The starting design is a 69-residue helical minibinder that lays its second and third helices against its target, a STAS/SEC14 domain-containing protein from Alphaproteobacteria.

Target sequence: MLSQLEIDTQDRLCIWRIGGETSLDALRVGYAQRFEHPDWAPDLMSMSVLTRLGLGAFTPDMAVQFADFVRQCDLDHGRTASRAAIVCGDEMARALLYYWEKKATQVLGRQERSFSTEADARQWLLTGKDSRVA

Starting binder sequence: SKEYWKLFAKDAKQALGAVEILDFNIENDADKELIDSHLERTEIKVKAVKNKEEREYALREFEEALKKY

The predicted pose of the binder on its target:
């Protein structure tokens, strides 16, 4: 699995790029890397960019386990961001992402949305057009 | 239900996971194009399950999900 984490300090985005064959453990490790980044802050919005990610072996039970891990990490580090975007151009992965979008929103207490392009995801993360107003 | 297949081989568990996602997308009115694409992938996975009894179980679950579509 390829995993790269970048923080855009101007737009205040945590950008996680992942690709290749994946496992639950690899996703957990890759997600947690953000908390060791020197520019990490709890209010950064996040974007996960999936590039040729092998999700064929990924089950709903694994999705629930990953969501619980993310929830616990976010609580441990005081994450407050209200939006997270998933970018995936692979239509064959979209069914799992539709499932994730609905389930993760309930578990994580924030808006989780999928997009086919980074530009659309970035616009939503920055403008919050469909985001909850405080 | 879920405890019955906990002892199934990995390929059968993955096929049944795909069926659960298919069922969810059908029940929640996902786009037809999305459902049709996932349906095709799920059928391939279900039919590729190596163990005969586990494959027959996954096929039944797949057909039950399709009745809603």
């Amino acid at each position: 699995m390829l995993s790269q984490l970048e923080i855009d300090t101007q737009d205040r985005l945590c950008i996680w790029r992942i690709g290749g064959e994946t496992s639950l453990d690899a996703l957990r490790v890759g997600y947690a890397q953000r908390f060791e980044h020197p520019d990490w802050a709890p209010d950064l919005m996040s974007m996960s960019v999936l590039t040729r990610l092998g999700l064929g072996a990924f089950t709903p039970d694994m999705a629930v386990q990953f969501a619980d891990f993310v929830r616990q990490c976010d609580l441990d580090h005081g994450r407050t961001a209200s939006r997270a975007a998933i970018v995936c151009g692979d239509e064959m992965a979209r069914a799992l992402l539709y499932y994730w979008e609905k389930k993760a929103t309930q578990v994580l207490g924030r808006q989780e949305r999928s997009f086919s392009t980074e530009a659309d995801a970035r616009q939503w993360l920055l403008t919050g057009k469909d985001s909850r107003v405080a | 239900s879920k405890e019955y297949w906990k002892l199934f081989a990995k390929d059968a568990k993955q096929a049944l996971g795909a069926v659960e996602i298919l069922d969810f997308n059908i029940e929640n009115d996902a786009d037809k194009e999305l459902i049709d694409s996932h349906l095709e992938r799920t059928e391939i996975k279900v039919k590729a399950v190596k163990n005969k009894e586990e494959r027959e179980y996954a096929l039944r679950e797949f057909e039950e999900a399709l009745k809603k579509y």

All the structures and binding effects described here come from computation, not from measurement.

On the binder's second helix, Gln14 rests against target Ala57, Glu20 against Pro60, and Ile21 against both Pro60 and Ala95. Binder Phe24 lies among target Tyr98, Tyr99, Lys102 and Lys103, while binder Asn25, Asn28 and the loop residue Ala30 gather around Tyr98. From the third helix, Leu34 meets target Arg94, Ala95 and Tyr98, and His38 meets Ala95. Binder Arg41 and Lys45 form hydrogen bonds to the target backbone at Met92 and Gly56, respectively.

Each variant is built from the best design so far, called the parent sequence, and compared with it.

The first substitution is Gly17 to Leu, at a spot on the second helix that just grazes target Pro60. In this variant, the bond with the target is predicted to be weaker than in the parent sequence, so glycine stays. The modelled complex is too uncertain to show new contacts. Glycine has no side chain, and a leucine may take up room the helix needs to approach the proline.

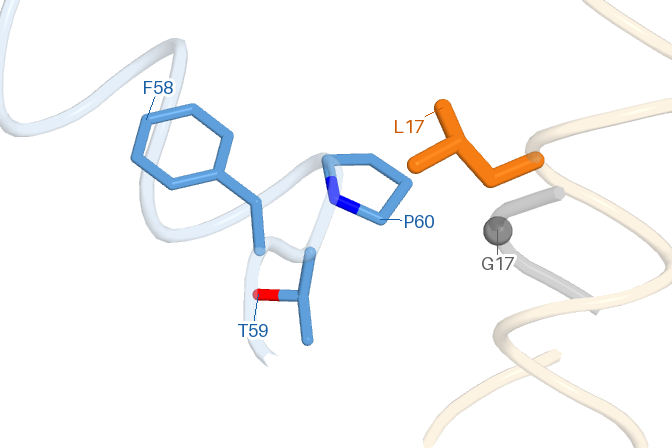
Gly17 to Leu beside target Phe58, Thr59 and Pro60, with the old residue in gray, the new one in orange and the target's residues in blue. Throughout, dashed lines are the polar contacts of just the one model drawn; the text goes by what most predictions agree on, which may be fewer bonds.

Binder Lys13, a turn earlier on that helix, makes only glancing contact with target Thr59. The Lys13 to Gln mutant is expected to bind the target more avidly than the parent sequence, and it becomes the new parent. Glutamine has just as little to do with Thr59, and elsewhere binder Leu34 loses its contact with target Tyr98. The contacts do not explain the gain.

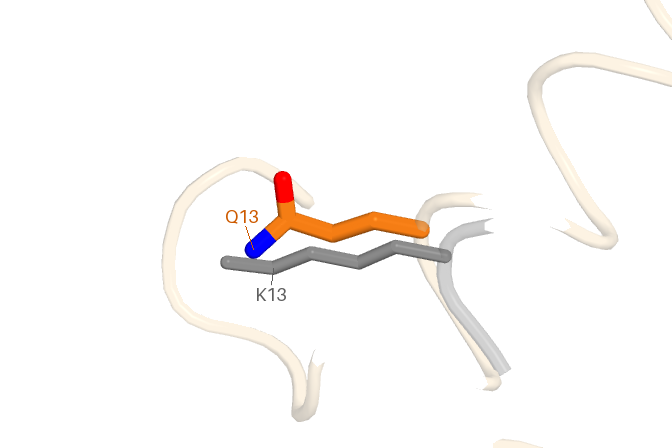
Lys13 to Gln, with no target residue near enough to be drawn.

In this parent, binder Ile21 nestles among target Pro60, Ala95, Leu96 and Tyr99. Set against the parent sequence, the Ile21 to Leu variant has far inferior predicted binding and is dropped. No dependable placement on the target emerges. The two side chains are equal in size and differ in where they branch, so this particular parent may be sensitive to small changes of shape in that hydrophobic patch.

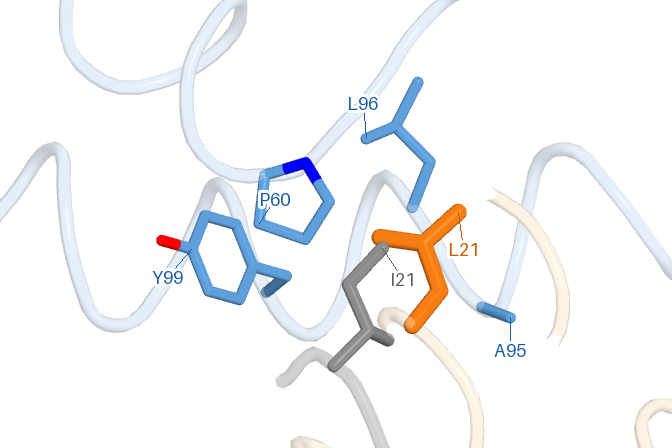
Ile21 to Leu among target Pro60, Ala95, Leu96 and Tyr99.

Leu34 to Gly removes a third-helix side chain that leans on target Arg94 and Ala95. For this variant, computed binding deteriorates sharply, and leucine is kept. How the variant would sit is unclear. Glycine both gives up nonpolar surface and tends to loosen a helix, and either could account for the loss.

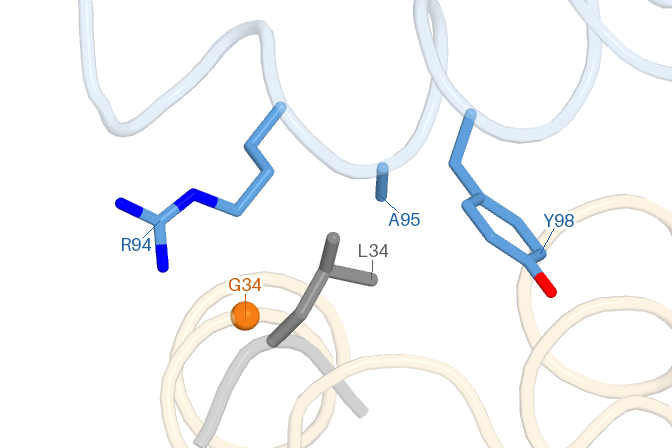
Leu34 to Gly opposite target Arg94, Ala95 and Tyr98.

Lys6 to Ile alters the binder's first helix, where the lysine only brushes target Asp61. If tested, it is predicted to come out far behind the parent sequence, which stays as it is. There is no trustworthy bound structure to inspect, and so slight a contact hardly explains so large a drop. One possibility is that the lysine's positive charge helps by attracting the aspartate from a distance.

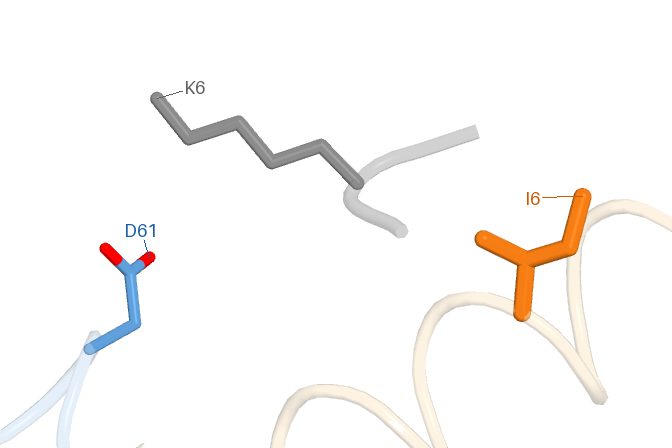
Lys6 to Ile near target Asp61, with the variant overlaid on the parent's pose.

Binder Phe24 currently presses against target Tyr99, Lys102 and Lys103. Following the substitution of Phe24 to Trp, the target is expected to be bound less well than by the parent sequence, so phenylalanine remains. The new ring's contacts cannot be assigned reliably. Tryptophan is still aromatic, but its larger double ring may fit poorly between the tyrosine and the long lysine side chains.

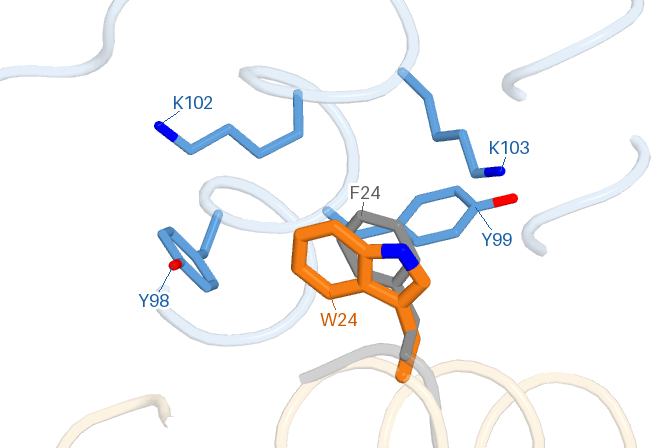
Phe24 to Trp among target Tyr98, Tyr99, Lys102 and Lys103.

The next variant pairs Glu20 to Ala with Phe24 to Gly, both on the second helix. The glutamate lies against target Pro60, and the phenylalanine against Tyr99 and the two lysines. Here the predicted bond with the target is much weaker than in the parent sequence, and neither substitution is kept. The binder finds no convincing position. Losing the whole aromatic ring is a plausible cause, but its effect cannot be separated from the change at position 20.

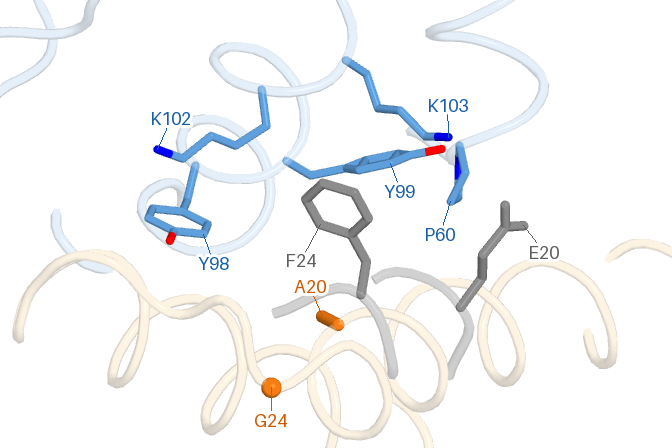
Glu20 to Ala and Phe24 to Gly, overlaid on the parent's pose near target Pro60, Tyr98, Tyr99, Lys102 and Lys103.

Asn28 to Met comes together with Leu34 to Trp. Binder Asn28 has a backbone hydrogen bond with target Tyr98, while Leu34 covers target Arg94 and Ala95. By prediction, this mutant should bind far less avidly than the parent sequence, and it is set aside. Its bound arrangement is unresolved. Both replacements are larger and could crowd the target helix, though either might be mainly responsible.

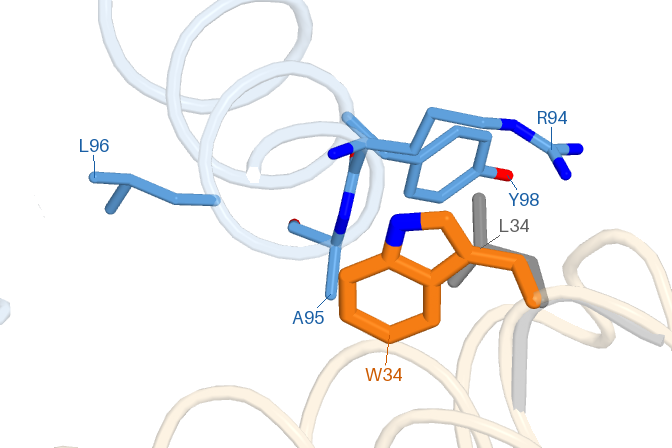
Leu34 to Trp, overlaid on the parent's pose beside target Arg94, Ala95, Leu96 and Tyr98.

Phe24 to Ile puts a branched aliphatic side chain where the binder's ring meets target Tyr99, Lys102 and Lys103. Compared with the parent sequence, its modelled binding is far inferior, so Phe24 stays. The complex cannot be placed with any certainty. Hydrophobicity alone seems insufficient here: with tryptophan also falling short, the site appears to prefer a flat ring of phenylalanine's size.

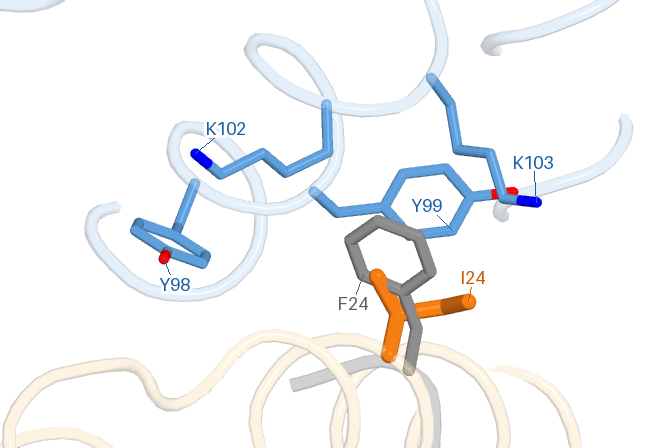
Phe24 to Ile facing target Tyr98, Tyr99, Lys102 and Lys103.

Asn28 to Gly acts at the end of the binder's second helix, the site of the backbone hydrogen bond with target Tyr98. For this variant, predicted binding deteriorates, and asparagine is retained. The hydrogen bond survives. Binder Phe24 gains contact with target Tyr98 and binder Asn25 with target Ala95, while Ile21 loses touch with target Tyr99. That loss, or a floppier helix end, may outweigh the additions.

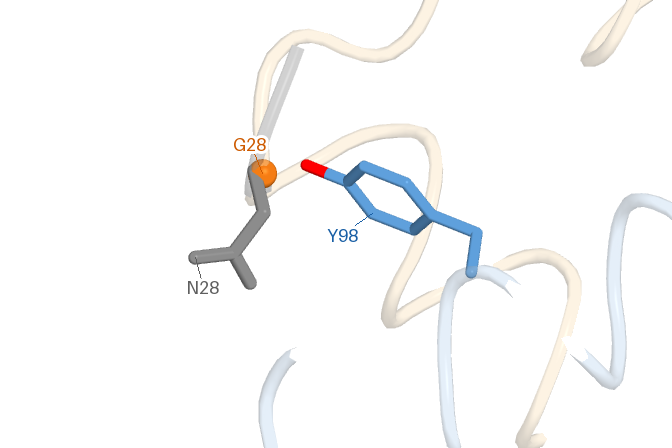
Asn28 to Gly next to target Tyr98.

Asp31 to Glu arrives alongside Arg41 to Asp. The aspartate, in the binder's loop, scarcely reaches target Arg94, while the third-helix arginine lies against target Met92 and hydrogen-bonds to its backbone. In a test, this variant is expected to come out far behind the parent sequence, and neither substitution is carried forward. The model cannot say reliably where it would sit. A short, negatively charged side chain at position 41 probably cannot reproduce the arginine's contacts, but the loop change may contribute too.

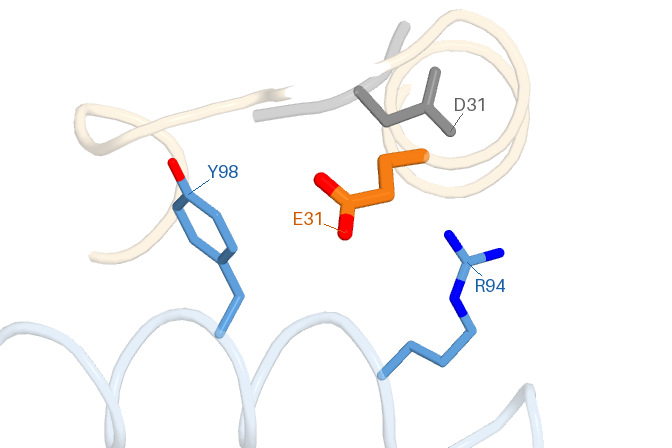
Asp31 to Glu, overlaid on the parent's pose near target Arg94 and Tyr98.

Asn25 to Val replaces a second-helix residue that, in this parent, lies against target Tyr98 and hydrogen-bonds to the backbone of target Ala95. Following this substitution, the target is predicted to be bound far better than by the parent sequence, and the variant takes over as parent. Valine keeps the Tyr98 contact, and binder Phe24, Asn28 and Leu34 now settle against that tyrosine too, although Arg41 loses its hydrogen bond to target Met92. A nonpolar side chain is cheaper to bury than an amide, which probably helps the binder close around the ring.

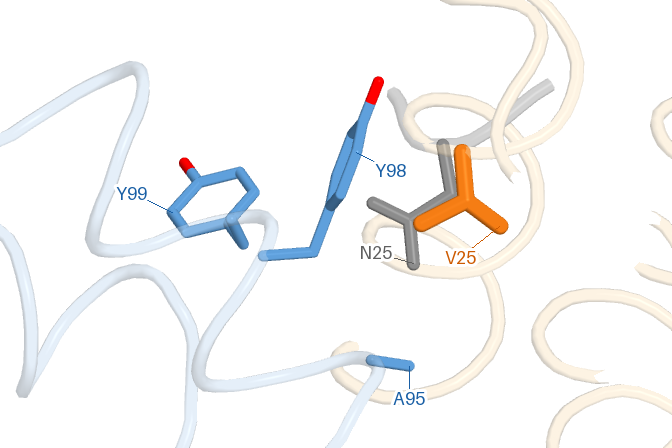
Asn25 to Val beside target Ala95, Tyr98 and Tyr99.

Val25 to Met is then combined with Asp29 to Gly. The valine rests on target Tyr98, which the aspartate in the binder's loop only skims. In this variant, the computed bond with the target is stronger than in the parent sequence, and both substitutions are carried forward. Met25 reaches target Ala95 as well as Tyr98, and Gly29 stays at the fringe. Binder Leu34 gives up its Ala95 contact, and Lys45 its hydrogen bond to target Gly56. Methionine's longer reach may help, as may an easier turn through glycine, but the pair leaves the credit undivided.

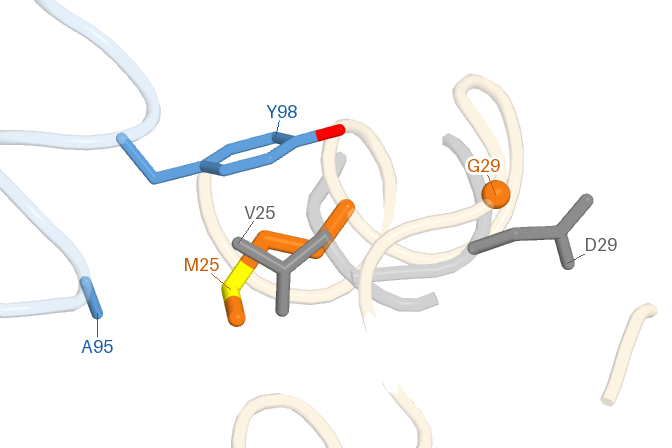
Val25 to Met and Asp29 to Gly near target Ala95 and Tyr98.

Asn28 to Glu and His38 to Asn change binder residues that sit against target Tyr98 and Ala95, respectively. The double mutant is predicted to bind less avidly than the parent sequence and is not kept. Each new side chain touches the same partner as the old one, so the contacts offer no clear reason for the decline.

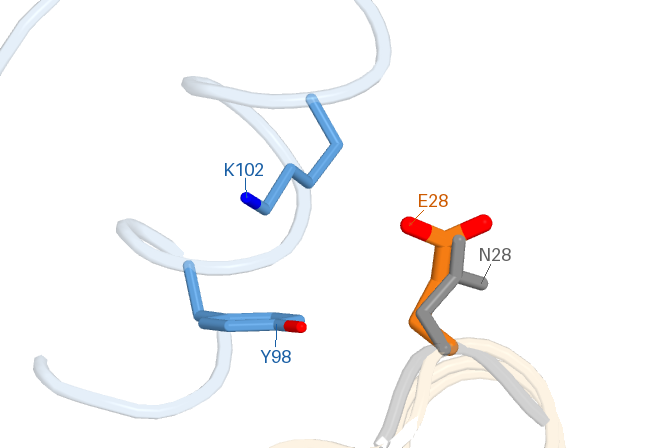
Asn28 to Glu near target Tyr98 and Lys102.

Another pair is Phe24 to Met with Ala30 to Phe. Binder Phe24 now spans target Tyr98, Tyr99, Lys102 and Lys103, and Ala30 meets Tyr98 from the loop. Set against the parent sequence, the variant shows far inferior computed binding and is discarded. It yields no reliable picture of the interface. Removing the ring at position 24 could cost packing, and adding one at position 30 could cause crowding.

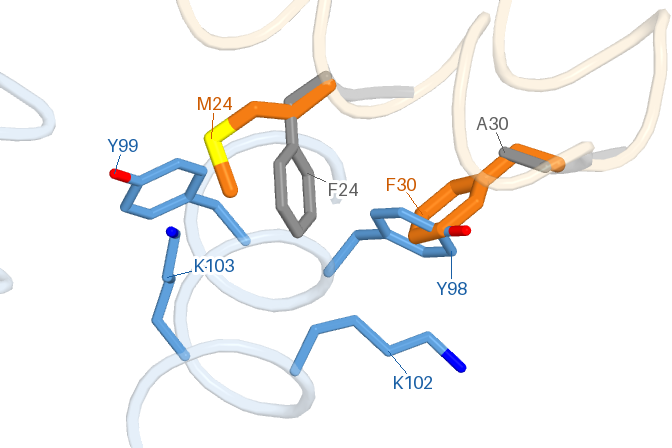
Phe24 to Met and Ala30 to Phe, overlaid on the parent's pose by target Tyr98, Tyr99, Lys102 and Lys103.

Ile21 to Leu returns, now in a binder carrying Gln13, Met25 and Gly29. The isoleucine still contacts target Pro60, Ala95, Leu96 and Tyr99. For this variant, predicted binding persists about unchanged, and the parent keeps isoleucine. Leucine meets the same partners, and a salt bridge appears between binder Glu33 and target Arg94. The same substitution was very costly earlier, which suggests that a better-supported interface can absorb a small change of shape.

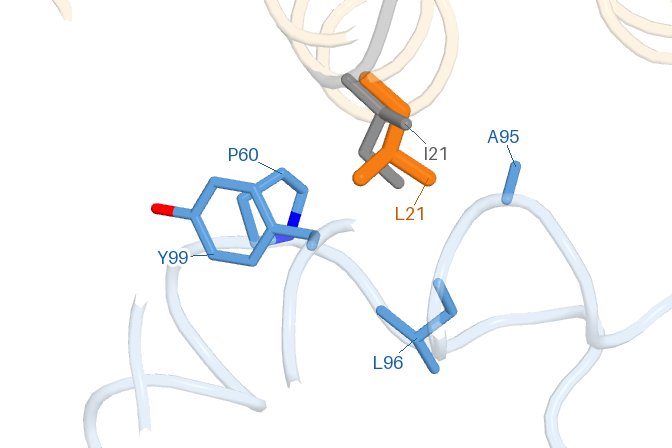
Ile21 to Leu in the current parent, surrounded by target Pro60, Ala95, Leu96 and Tyr99.

Ala30 to His and His38 to Phe alter the binder's loop contact with target Tyr98 and a third-helix contact with target Ala95. If tested, the pair is expected to finish far behind the parent sequence, so neither is adopted. Both new residues keep those partners, but binder Ile21 parts from target Tyr99 and Leu34 from target Tyr98. Added bulk at one or both sites may prop the surfaces apart.

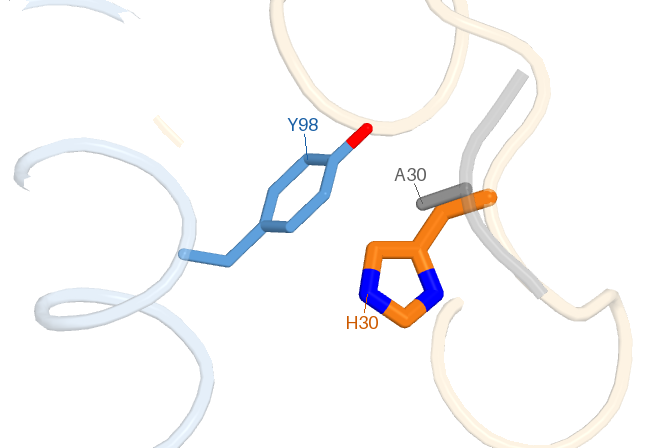
Ala30 to His beside target Tyr98.

Ala30 to Tyr changes only the binder's loop alanine, whose methyl group lies against target Tyr98. Following this substitution, the target is predicted to be bound far worse than by the parent sequence, and alanine stays. The variant has no well-defined seat on the target. Every variant with a ring at position 30 fares badly, and this single change suggests that there is room only for something small.

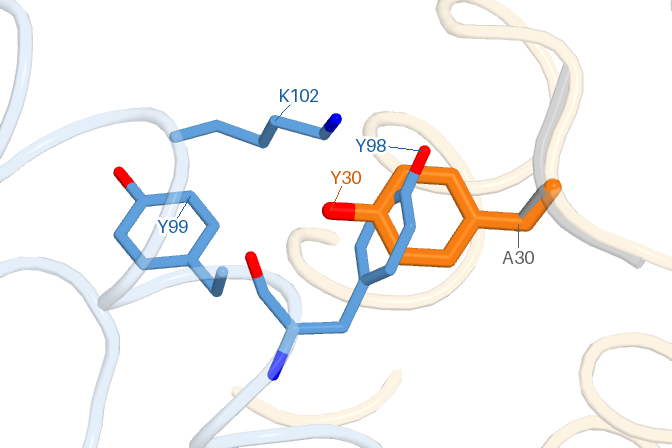
Ala30 to Tyr, overlaid on the parent's pose near target Tyr98, Tyr99 and Lys102.

The best design overall differs from the start by Lys13 to Gln, Asn25 to Met and Asp29 to Gly. It is predicted to bind far better than the starting design, and its interface is modelled with confidence.

Final binder sequence: SKEYWKLFAKDAQQALGAVEILDFMIENGADKELIDSHLERTEIKVKAVKNKEEREYALREFEEALKKY

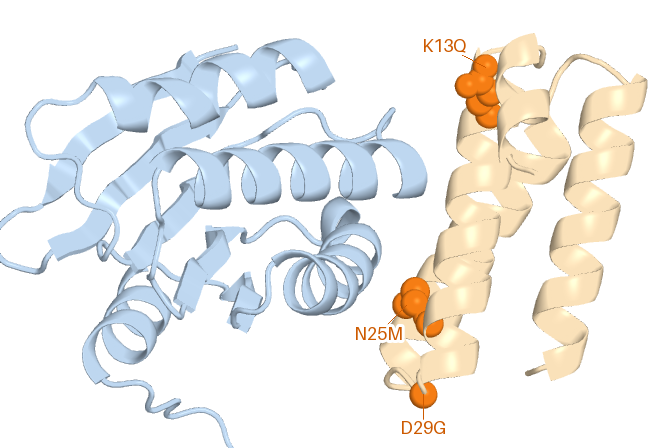
The whole final complex, with the target in pale blue, the binder in pale orange and the side chains that differ from the start as orange spheres.

For this target, the predictions favor a close, largely nonpolar fit around Ala95, Tyr98 and Tyr99, extending to Pro60. Binder positions 21, 24, 25 and 34 carry that interface. Position 21 suits isoleucine, with leucine tolerated only in the improved background. Position 24 prefers phenylalanine to either a larger ring or an aliphatic chain. Position 25 does better with a hydrophobic residue, either valine or methionine paired with Gly29, and position 34 is best left as leucine. Packing around target Tyr98 appears to be worth more than the hydrogen bonds from binder Arg41 and Lys45, both of which the best design does without.

At the binder's edges, the predictions favor Gln13 and keeping Lys6 and Asn28, although the contacts say little about why. They weigh against glycine at helical positions 28 and 34, and against bulky side chains at positions 17 and 30, where small residues seem to let the binder lie close to the target.